Student: An arginine on one of the target's helices sits beside a patch of hydrophobic loop residues. The target is bacterial acyl-ACP--UDP-N-acetylglucosamine O-acyltransferase: MKIHPTAIIDPKAELHETVEVGPYSVIDADVQIGAGTVIETHVRIYSGSRIGKFNRIHHATAIGGPPQNVGWDLNIKSGCIIGDNNVMREYFNMHRSQEEGGHTTIGNGCFLMENVTVSHDSHLGNNVIMVHAAATSGHVDIQDNAFVSGLSAIHQFCTIGENSMIGGCSKIVKDIPPYATADGNPATVIGLNAIGLKRAGFSPEARKKIKDAYKVIYHSNLNISQALKQLAEENDPSPEVQKIRNFFEKSERGVTDHR

The starting binder is a nanobody: QVQLQESGGGLEQPGGSLRLSCATSGVTFIIDSMGWYRQAPGKQRELVATFYRTGRTNYADFVEGRFTISRDNAKNTVYLQMNGLRPEDTAVYYCHADELYLDTGDEAHYWGQGTQVTVSS

In silico complex, binder last:
């Protein structure tokens, strides 16, 4: 176990023997860290954090700090859960849940660049990319393979659909549907995430079905309710079309309009 | 820079099996996909299989279910299990990786040196 002498690690912390801890890092009690995870310099890991295998946690990252709410009860026991194979770049910040026994969560294979913030009770899926200084407010869900470009801000309770892309410097105030590109302040849907879908291995047939579904939703004389009824009547068995339908049906904040 | 090291090639009889491995090192950002291409003498290099970071896989039509691509993230290694080998599968097999540069959005493509697969007629 490669632990720098300046690191302060509570004896009740549970680190796998292969974990590395760099200079001036501080790790609380009631922390678990899995095999192969590397913690660099000046990292702060608060009590209640559960961190998986093969993560790379860069300089000045803080994980599990209290929510930013004024007057939040510091006696509430909550935490963060981070899966495997994630990269958190310099000054990454992740707050623990506001609720007793709750967790802010990140799945596997995420790449979270410098100065990114994942606020309390947010849930990131797998393979999420957040570029420098992108931030969630509380209770944001970011689904698998979403790409959040730099300096974008996501309003509380929004869901960012799978395989979507948010353009740089955007303000997201409603849900972003899967496979779409959104941009602006406030953001609007400007098209499909065509490049991202190709890079993720979606077949030409799947991409065409996605495009056709969004023609019904955004480029017809139908409102959303009418569009969803038409897609249901077409009954396309494509998983992608089913995911689009489900996303719109389940949205509580409403889904972002097309520009 | 990304380095790709193939292994596992060799001589096999028709109907036999081989397992190719491709180890990755030197990644700066994200490898979006890894895969295998092959080139027979006098032929163009052609895609065999791709494994995407998202877990999706694609296979060329000529594979006909005989090959399986898989990944071991802990070892940064991609495998191609080749079953039901045929003489026409004889080729040099190249590992390929596609790196996405998050700062620019640019792609970089990397190739291994290749491993020979020979299926006797």
């Amino acid at each position: 176990m490669k632990i720098h002498p300046t690191a302060i690690i509570d004896p009740k912390a549970e680190l796998h023997e292969t974990v590395e801890v760099g200079p001036y890092s501080v790790i609380d009690a009631d922390v678990q860290i899995g095999a192969g995870t590397v913690i660099e310099t000046h990292v702060r890991i608060y009590s209640g954090s559960r961190i998986g295998k093969f993560n790379r946690i860069h300089h000045a990252t803080a994980i599990g700090g209290p929510p930013q709410n004024v007057g939040w009860d510091l006696n509430i026991k909550s935490g963060c859960i981070i899966g495997d194979n994630n990269v958190m770049r310099e000054y990454f910040n992740m707050h623990r849940s506001q609720e007793e026994g709750g967790h802010t969560t990140i799945g596997n294979g995420c790449f979270l660049m410098e100065n990114v913030t994942v606020s309390h009770d947010s849930h990131l899926g797998n393979n999420v990319i957040m570029v420098h200084a992108a931030a969630t407010s509380g209770h944001v869900d970011i689904q698998d393979n979403a790409f959040v470009s730099g300096l974008s801000a996501i309003h509380q309770f929004c869901t960012i659909g799978e395989n979507s892309m948010i353009g740089g410097c955007s303000k997201i105030v409603k849900d972003i549907p899967p496979y779409a590109t959104a941009d602006g302040n406030p953001a609007t849907v400007i098209g499909l995430n065509a490049i991202g879908l190709k890079r993720a291995g979606f077949s030409p047939e799947a991409r065409k079905k996605i495009k056709d579904a969004y023609k019904v939703i955004y480029h017809s004389n139908l409102n959303i309710s009418q569009a969803l009824k038409q897609l249901a009547e077409e009954n396309d068995p494509s998983p992608e079309v089913q995911k689009i339908r489900n996303f719109f049906e389940k949205s509580e904040r409403g889904v972002t309009d097309h520009r | 820079q990304v380095q790709l090291q193939e292994s596992g090639g060799g001589l096999e009889q028709p109907g036999g099996s081989l397992r190719l491995s491709c180890a990755t090192s030197g990644v700066t950002f994200i490898i979006d996909s890894m895969g295998w291409y092959r080139q027979a003498p006098g032929k163009q290099r052609e895609l065999v299989a791709t494994f995407y970071r998202t877990g999706r896989t694609n296979y060329a039509d000529f594979v006909e279910g005989r090959f399986t691509i898989s990944r071991d993230n802990a070892k940064n290694t991609v495998y191609l299990q080749m079953n039901g080998l045929r003489p026409e599968d004889t080729a040099v097999y190249y590992c390929h990786a596609d790196e996405l540069y998050l700062d620019t959005g640019d792609e970089a493509h990397y190739w291994g040196q290749g491993t020979q697969v020979t299926v006797s007629s």

How do they meet?

Tutor: Every structure and outcome here is computed, with no experiment behind it. Numbering sequentially along each chain, rather than by antibody convention, that arginine is R199. Binder D32 and E107 form salt bridges with it, while Y52 and L100 lie against it. Binder F29, I30 and L102 share the target patch of F111, M113, I129 and F147. In CDR2, R53 and T54 hydrogen-bond to target backbone, and R56 pairs with target E240.

Student: That is our first working design. True or false: with binder replacements D32->G and L102->D, it no longer binds as well.

Tutor: True, it is predicted to bind less well. G32 loses the salt bridge and only grazes target R199, while D102 leaves the hydrophobic patch. A carboxylate probably suits that surface poorly, though either replacement could be responsible.

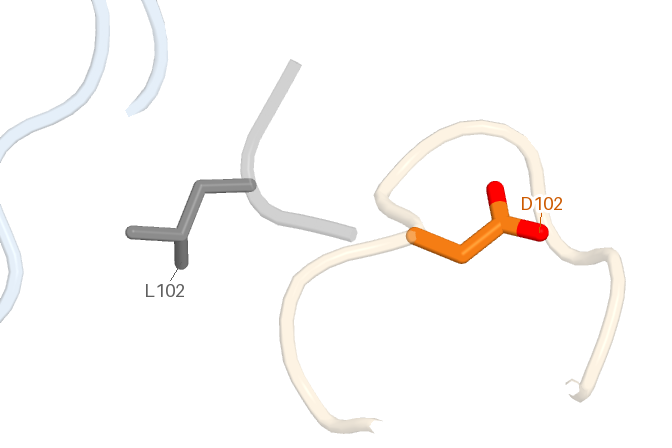
L102->D, with the old binder laid onto the new pose, the old side chain gray and the new orange; target residues, blue in other close-ups, are too distant to draw. In every panel, a dashed line is a polar contact in that particular model; the text goes by what most predictions agree on, which may be fewer bonds.

Student: Would D32->N, Y52->R and T54->D make a stronger or weaker candidate?

Tutor: Far weaker, the prediction suggests. The original residues supply a salt bridge to target R199, packing along R199 to G201, and a hydrogen bond to the A200 backbone. The candidate cannot be placed reliably, so its contacts are unknown.

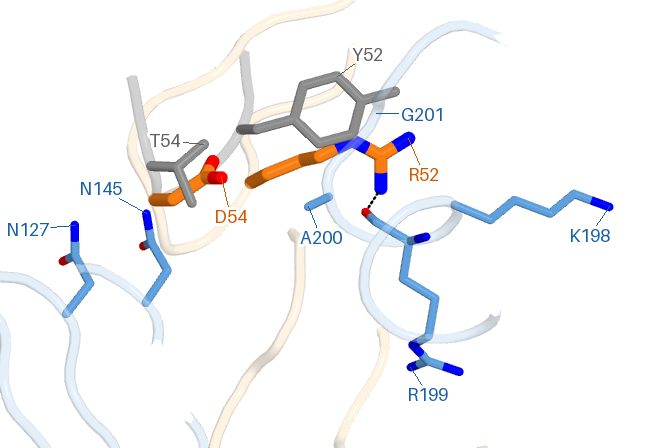
Y52->R and T54->D, shown with target N127, N145 and K198 through G201.

Student: Does the candidate with R53->T and L100->A lose affinity?

Tutor: Yes, predicted affinity falls sharply. Binder R53 normally reaches the backbone of target G109 and N127, and L100 rests against target R199. Shorter side chains may fall short of both places, but the new pose is too uncertain to tell.

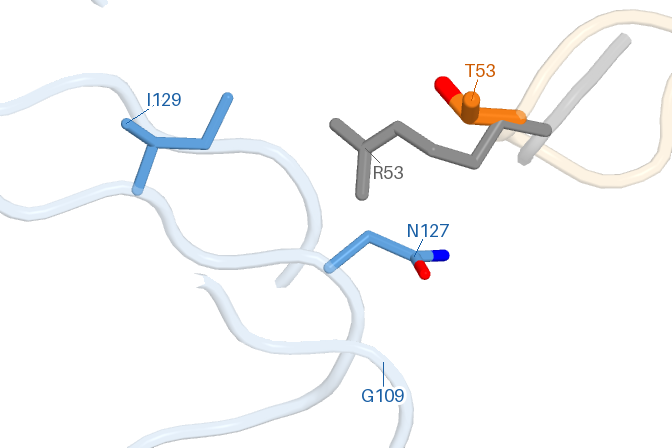
R53->T, shown with target G109, N127 and I129.

Student: Where does L102->P stand relative to the working design?

Tutor: Ahead in predicted binding, so it is carried forward. This CDR3 proline keeps leucine's contacts with target M113 and F147 but drops F111 and I129. The contacts alone don't explain the gain; proline may stiffen the loop in a useful shape.

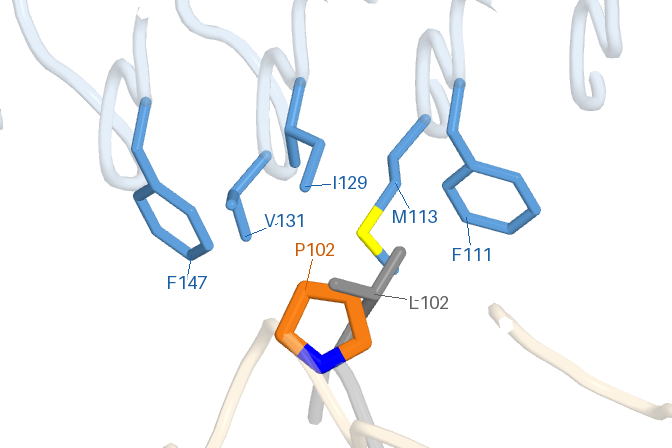
L102->P, shown with target F111, M113, I129, V131 and F147.

Student: True or false: G105->L weakens binding.

Tutor: False; modelled binding is about the same, and glycine stays. Leucine reaches target F147 and M165, where glycine has no lasting contact, yet the added hydrophobic packing brings no clear benefit.

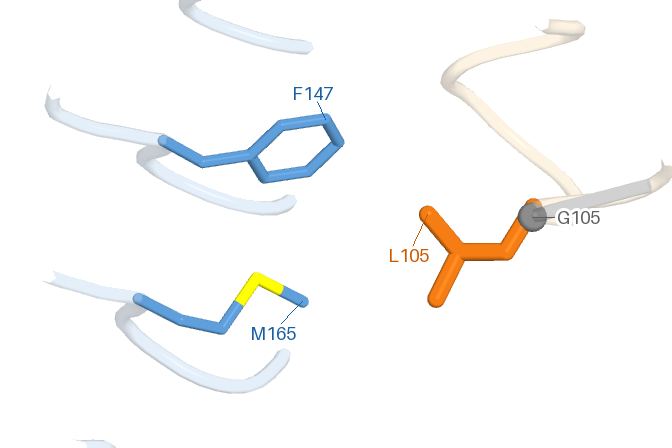
G105->L, shown with target F147 and M165.

Student: Would R53->Q, T54->K and L100->Q together be stronger or weaker?

Tutor: Much weaker, by prediction. They replace the residues that bond to the backbone of target N127 and A200, along with a leucine touching target R199. No dependable pose emerges, so disruption of those bonds is only a plausible cause.

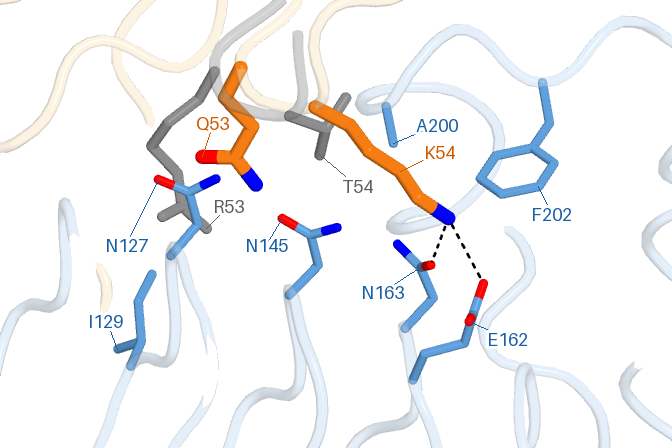
T54->K and R53->Q, with target residues including N127, I129, N145 and A200.

Student: Is affinity lost with Y52->W, R53->Y and L100->Q?

Tutor: Yes, the computed loss is large. W52 retains tyrosine's contacts, and Q100 adds a hydrogen bond to target R199. However, Y53 lies against target N127, N145 and A200 without arginine's bond to the backbone, and binder P102 loses target M113. Packing may be a poor substitute for that bond, although the replacements aren't separated.

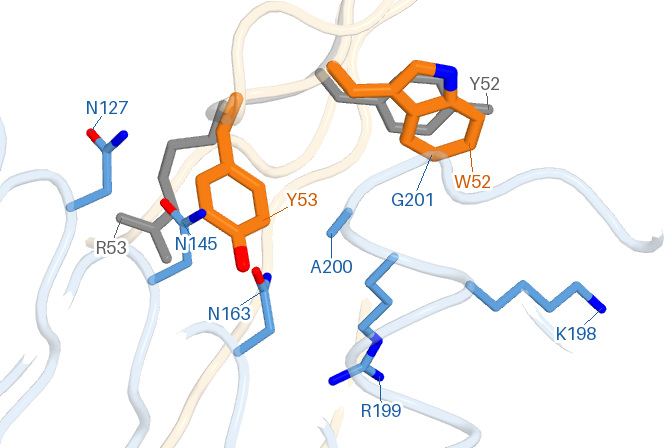
R53->Y and Y52->W, with target residues including N127, N145, R199 and A200.

Student: Where does a candidate with F29->Y, T54->S and G105->L stand?

Tutor: Ahead in modelled binding, and all three enter the working design. Y29 keeps target F111 but loses M113. S54 gives up target N145 while preserving the bond to the A200 backbone, presumably through the hydroxyl it shares with threonine. L105 adds packing against target F147. That leucine makes little difference alone, and no single replacement can take the credit.

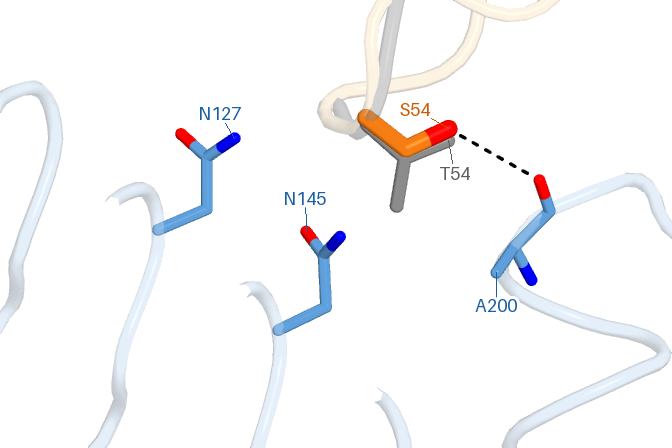
T54->S, shown with target N127, N145 and A200.

Student: True or false: with R53->T and L105->F, binding falls below the working design's.

Tutor: True, it is predicted to fall far below. F105 covers target F147 and M165, but T53 scarcely reaches target N127, losing the bonds to its backbone and G109's. Binder P102 also loses target M113. Threonine seems too short to do arginine's job, though phenylalanine may contribute to the drop.

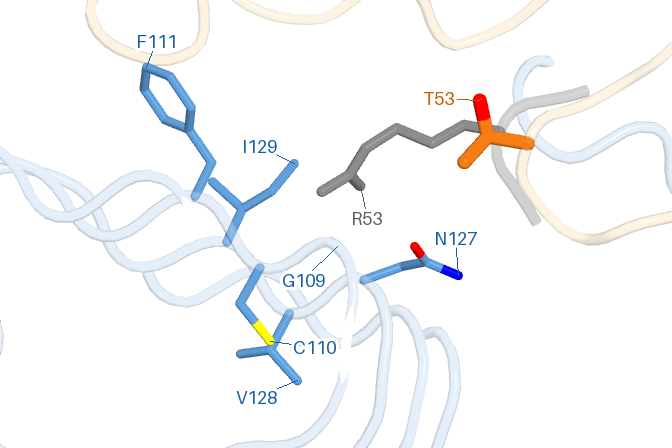
R53->T, with target residues including G109, F111, N127 and I129.

Student: Would D103->E be stronger or weaker?

Tutor: Neither; it is predicted to be about equivalent, so aspartate stays. Both acids touch target H132. Elsewhere, the backbone of binder L105 gains a hydrogen bond to target R199, while binder D32 loses its salt bridge and L100 its packing there. These shifts may cancel out.

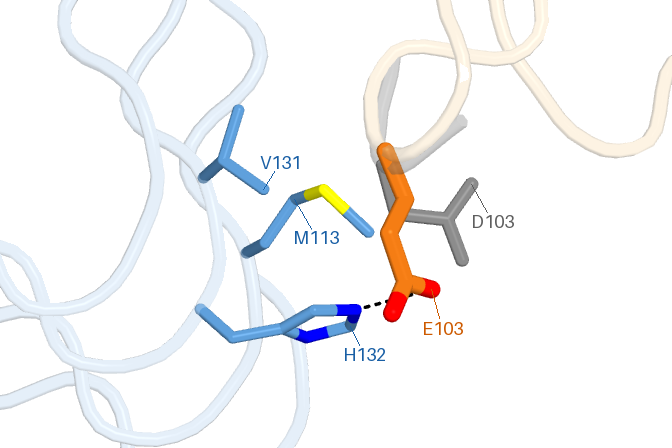
D103->E, shown with target M113, V131 and H132.

Student: Do I30->V and D32->I cost affinity?

Tutor: No, predicted affinity rises, and both are kept. V30 still touches target F111 and I129. I32 lies against target R199 without a salt bridge, perhaps suiting the hydrocarbon part of arginine's side chain. Binder S54 gains packing with target A200, and P102 with target I129. Target R199 gains a bond to the backbone of binder L105 but loses contact with L100. The benefit belongs to the pair.

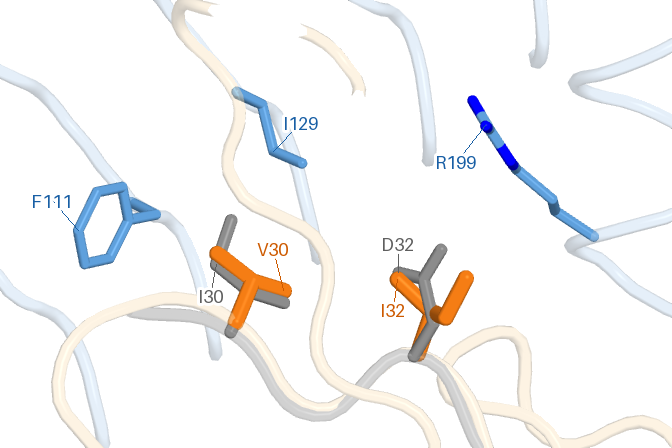
I30->V and D32->I, shown with target F111, I129 and R199.

Student: Where do Y52->S, R56->S and L105->Y leave the binder?

Tutor: Far behind in expected binding. In the working design, Y52 and R56 cover target R199 through F202, R56 pairs with target E240, and L105 meets target F147 and M165. Serines probably lack the bulk and charge for the CDR2 roles, but there is no trustworthy pose to confirm it.

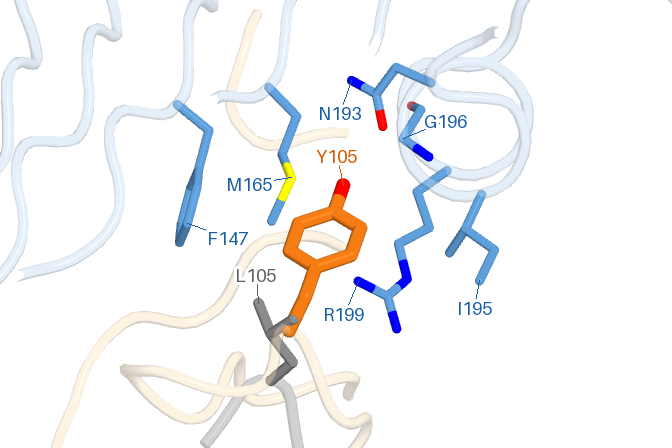
L105->Y, with target residues including F147, M165 and R199.

Student: True or false: L105->N makes the candidate bind less well.

Tutor: False; it is predicted to bind about as well, and leucine stays. Asparagine gives up target F147 and M165, keeps the backbone bond to target R199 and adds a side-chain bond to it. Polar contact apparently compensates for the lost packing.

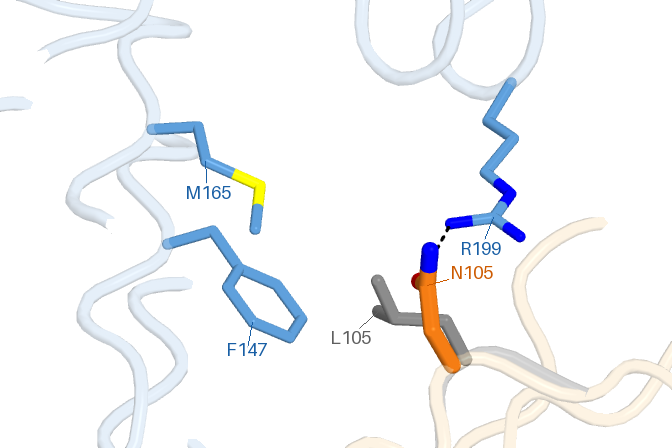
L105->N, shown with target F147, M165 and R199.

Student: Would I32->Q, Y52->L and R56->A be stronger or weaker?

Tutor: Far weaker, as modelled. Q32 only brushes target R199, L52 retains just target A200, and A56 loses target G201, F202 and the E240 salt bridge. Uncovering this stretch probably explains the drop, with each replacement's share unknown.

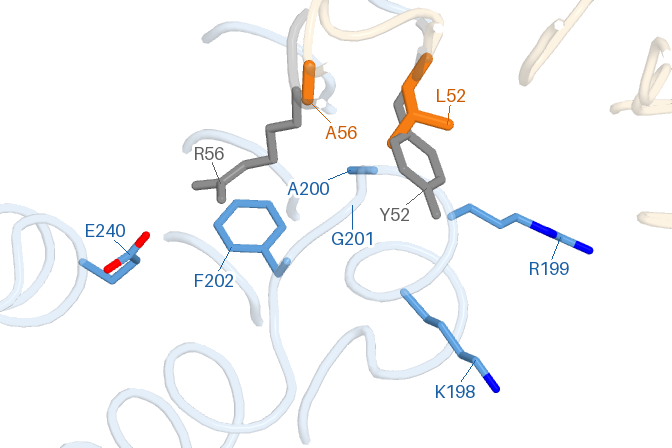
Y52->L and R56->A, shown with target K198 through F202 and E240.

Student: Does S54->F lose affinity?

Tutor: Yes, predicted affinity drops, so serine stays. The ring meets target N127, D144 and N145, but has no hydroxyl to bond with the A200 backbone. This lone replacement suggests that a small hydrogen-bonding residue fits better here than a bulky one.

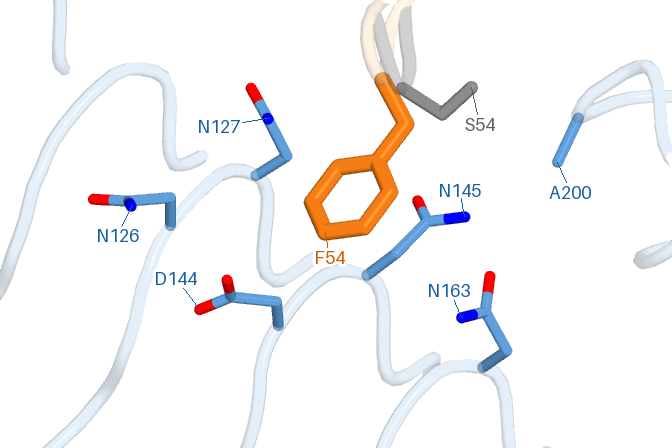
S54->F, with target residues including N127, D144, N145 and A200.

Student: Which design is best overall?

Tutor: The one carrying F29->Y, I30->V, D32->I, T54->S, L102->P and G105->L. Its interface is confidently modelled, and it is predicted to bind far better than the start: QVQLQESGGGLEQPGGSLRLSCATSGVTYVIISMGWYRQAPGKQRELVATFYRSGRTNYADFVEGRFTISRDNAKNTVYLQMNGLRPEDTAVYYCHADELYPDTLDEAHYWGQGTQVTVSS

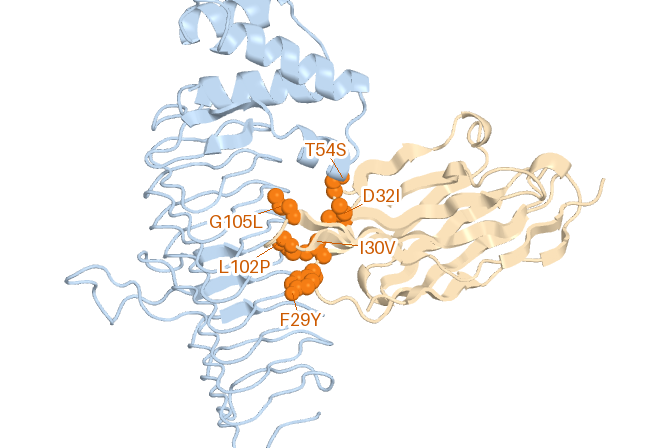
The final complex, with the target pale blue, the binder pale orange and side chains that differ from the start as orange spheres.

Student: What does this target want from a binder?

Tutor: The predictions favor a CDR2 with aromatic Y52 along target R199 to G201, long R53 reaching the backbone of target G109 and N127, a small hydroxyl residue at 54 for target A200, and positive R56 opposite target E240. Much of that evidence comes from combined replacements.

They also favor aromatic Y29 and compact, nonpolar V30 and P102 on the hydrophobic patch. Around target R199, binder E107 supplies a salt bridge while position 32 can be hydrophobic. Position 105 bonds through its backbone and accepts leucine or asparagine. The predictions discourage a bulky ring at 54 and, less directly, replacing R53, shrinking Y52 and R56, or putting an acid at 102.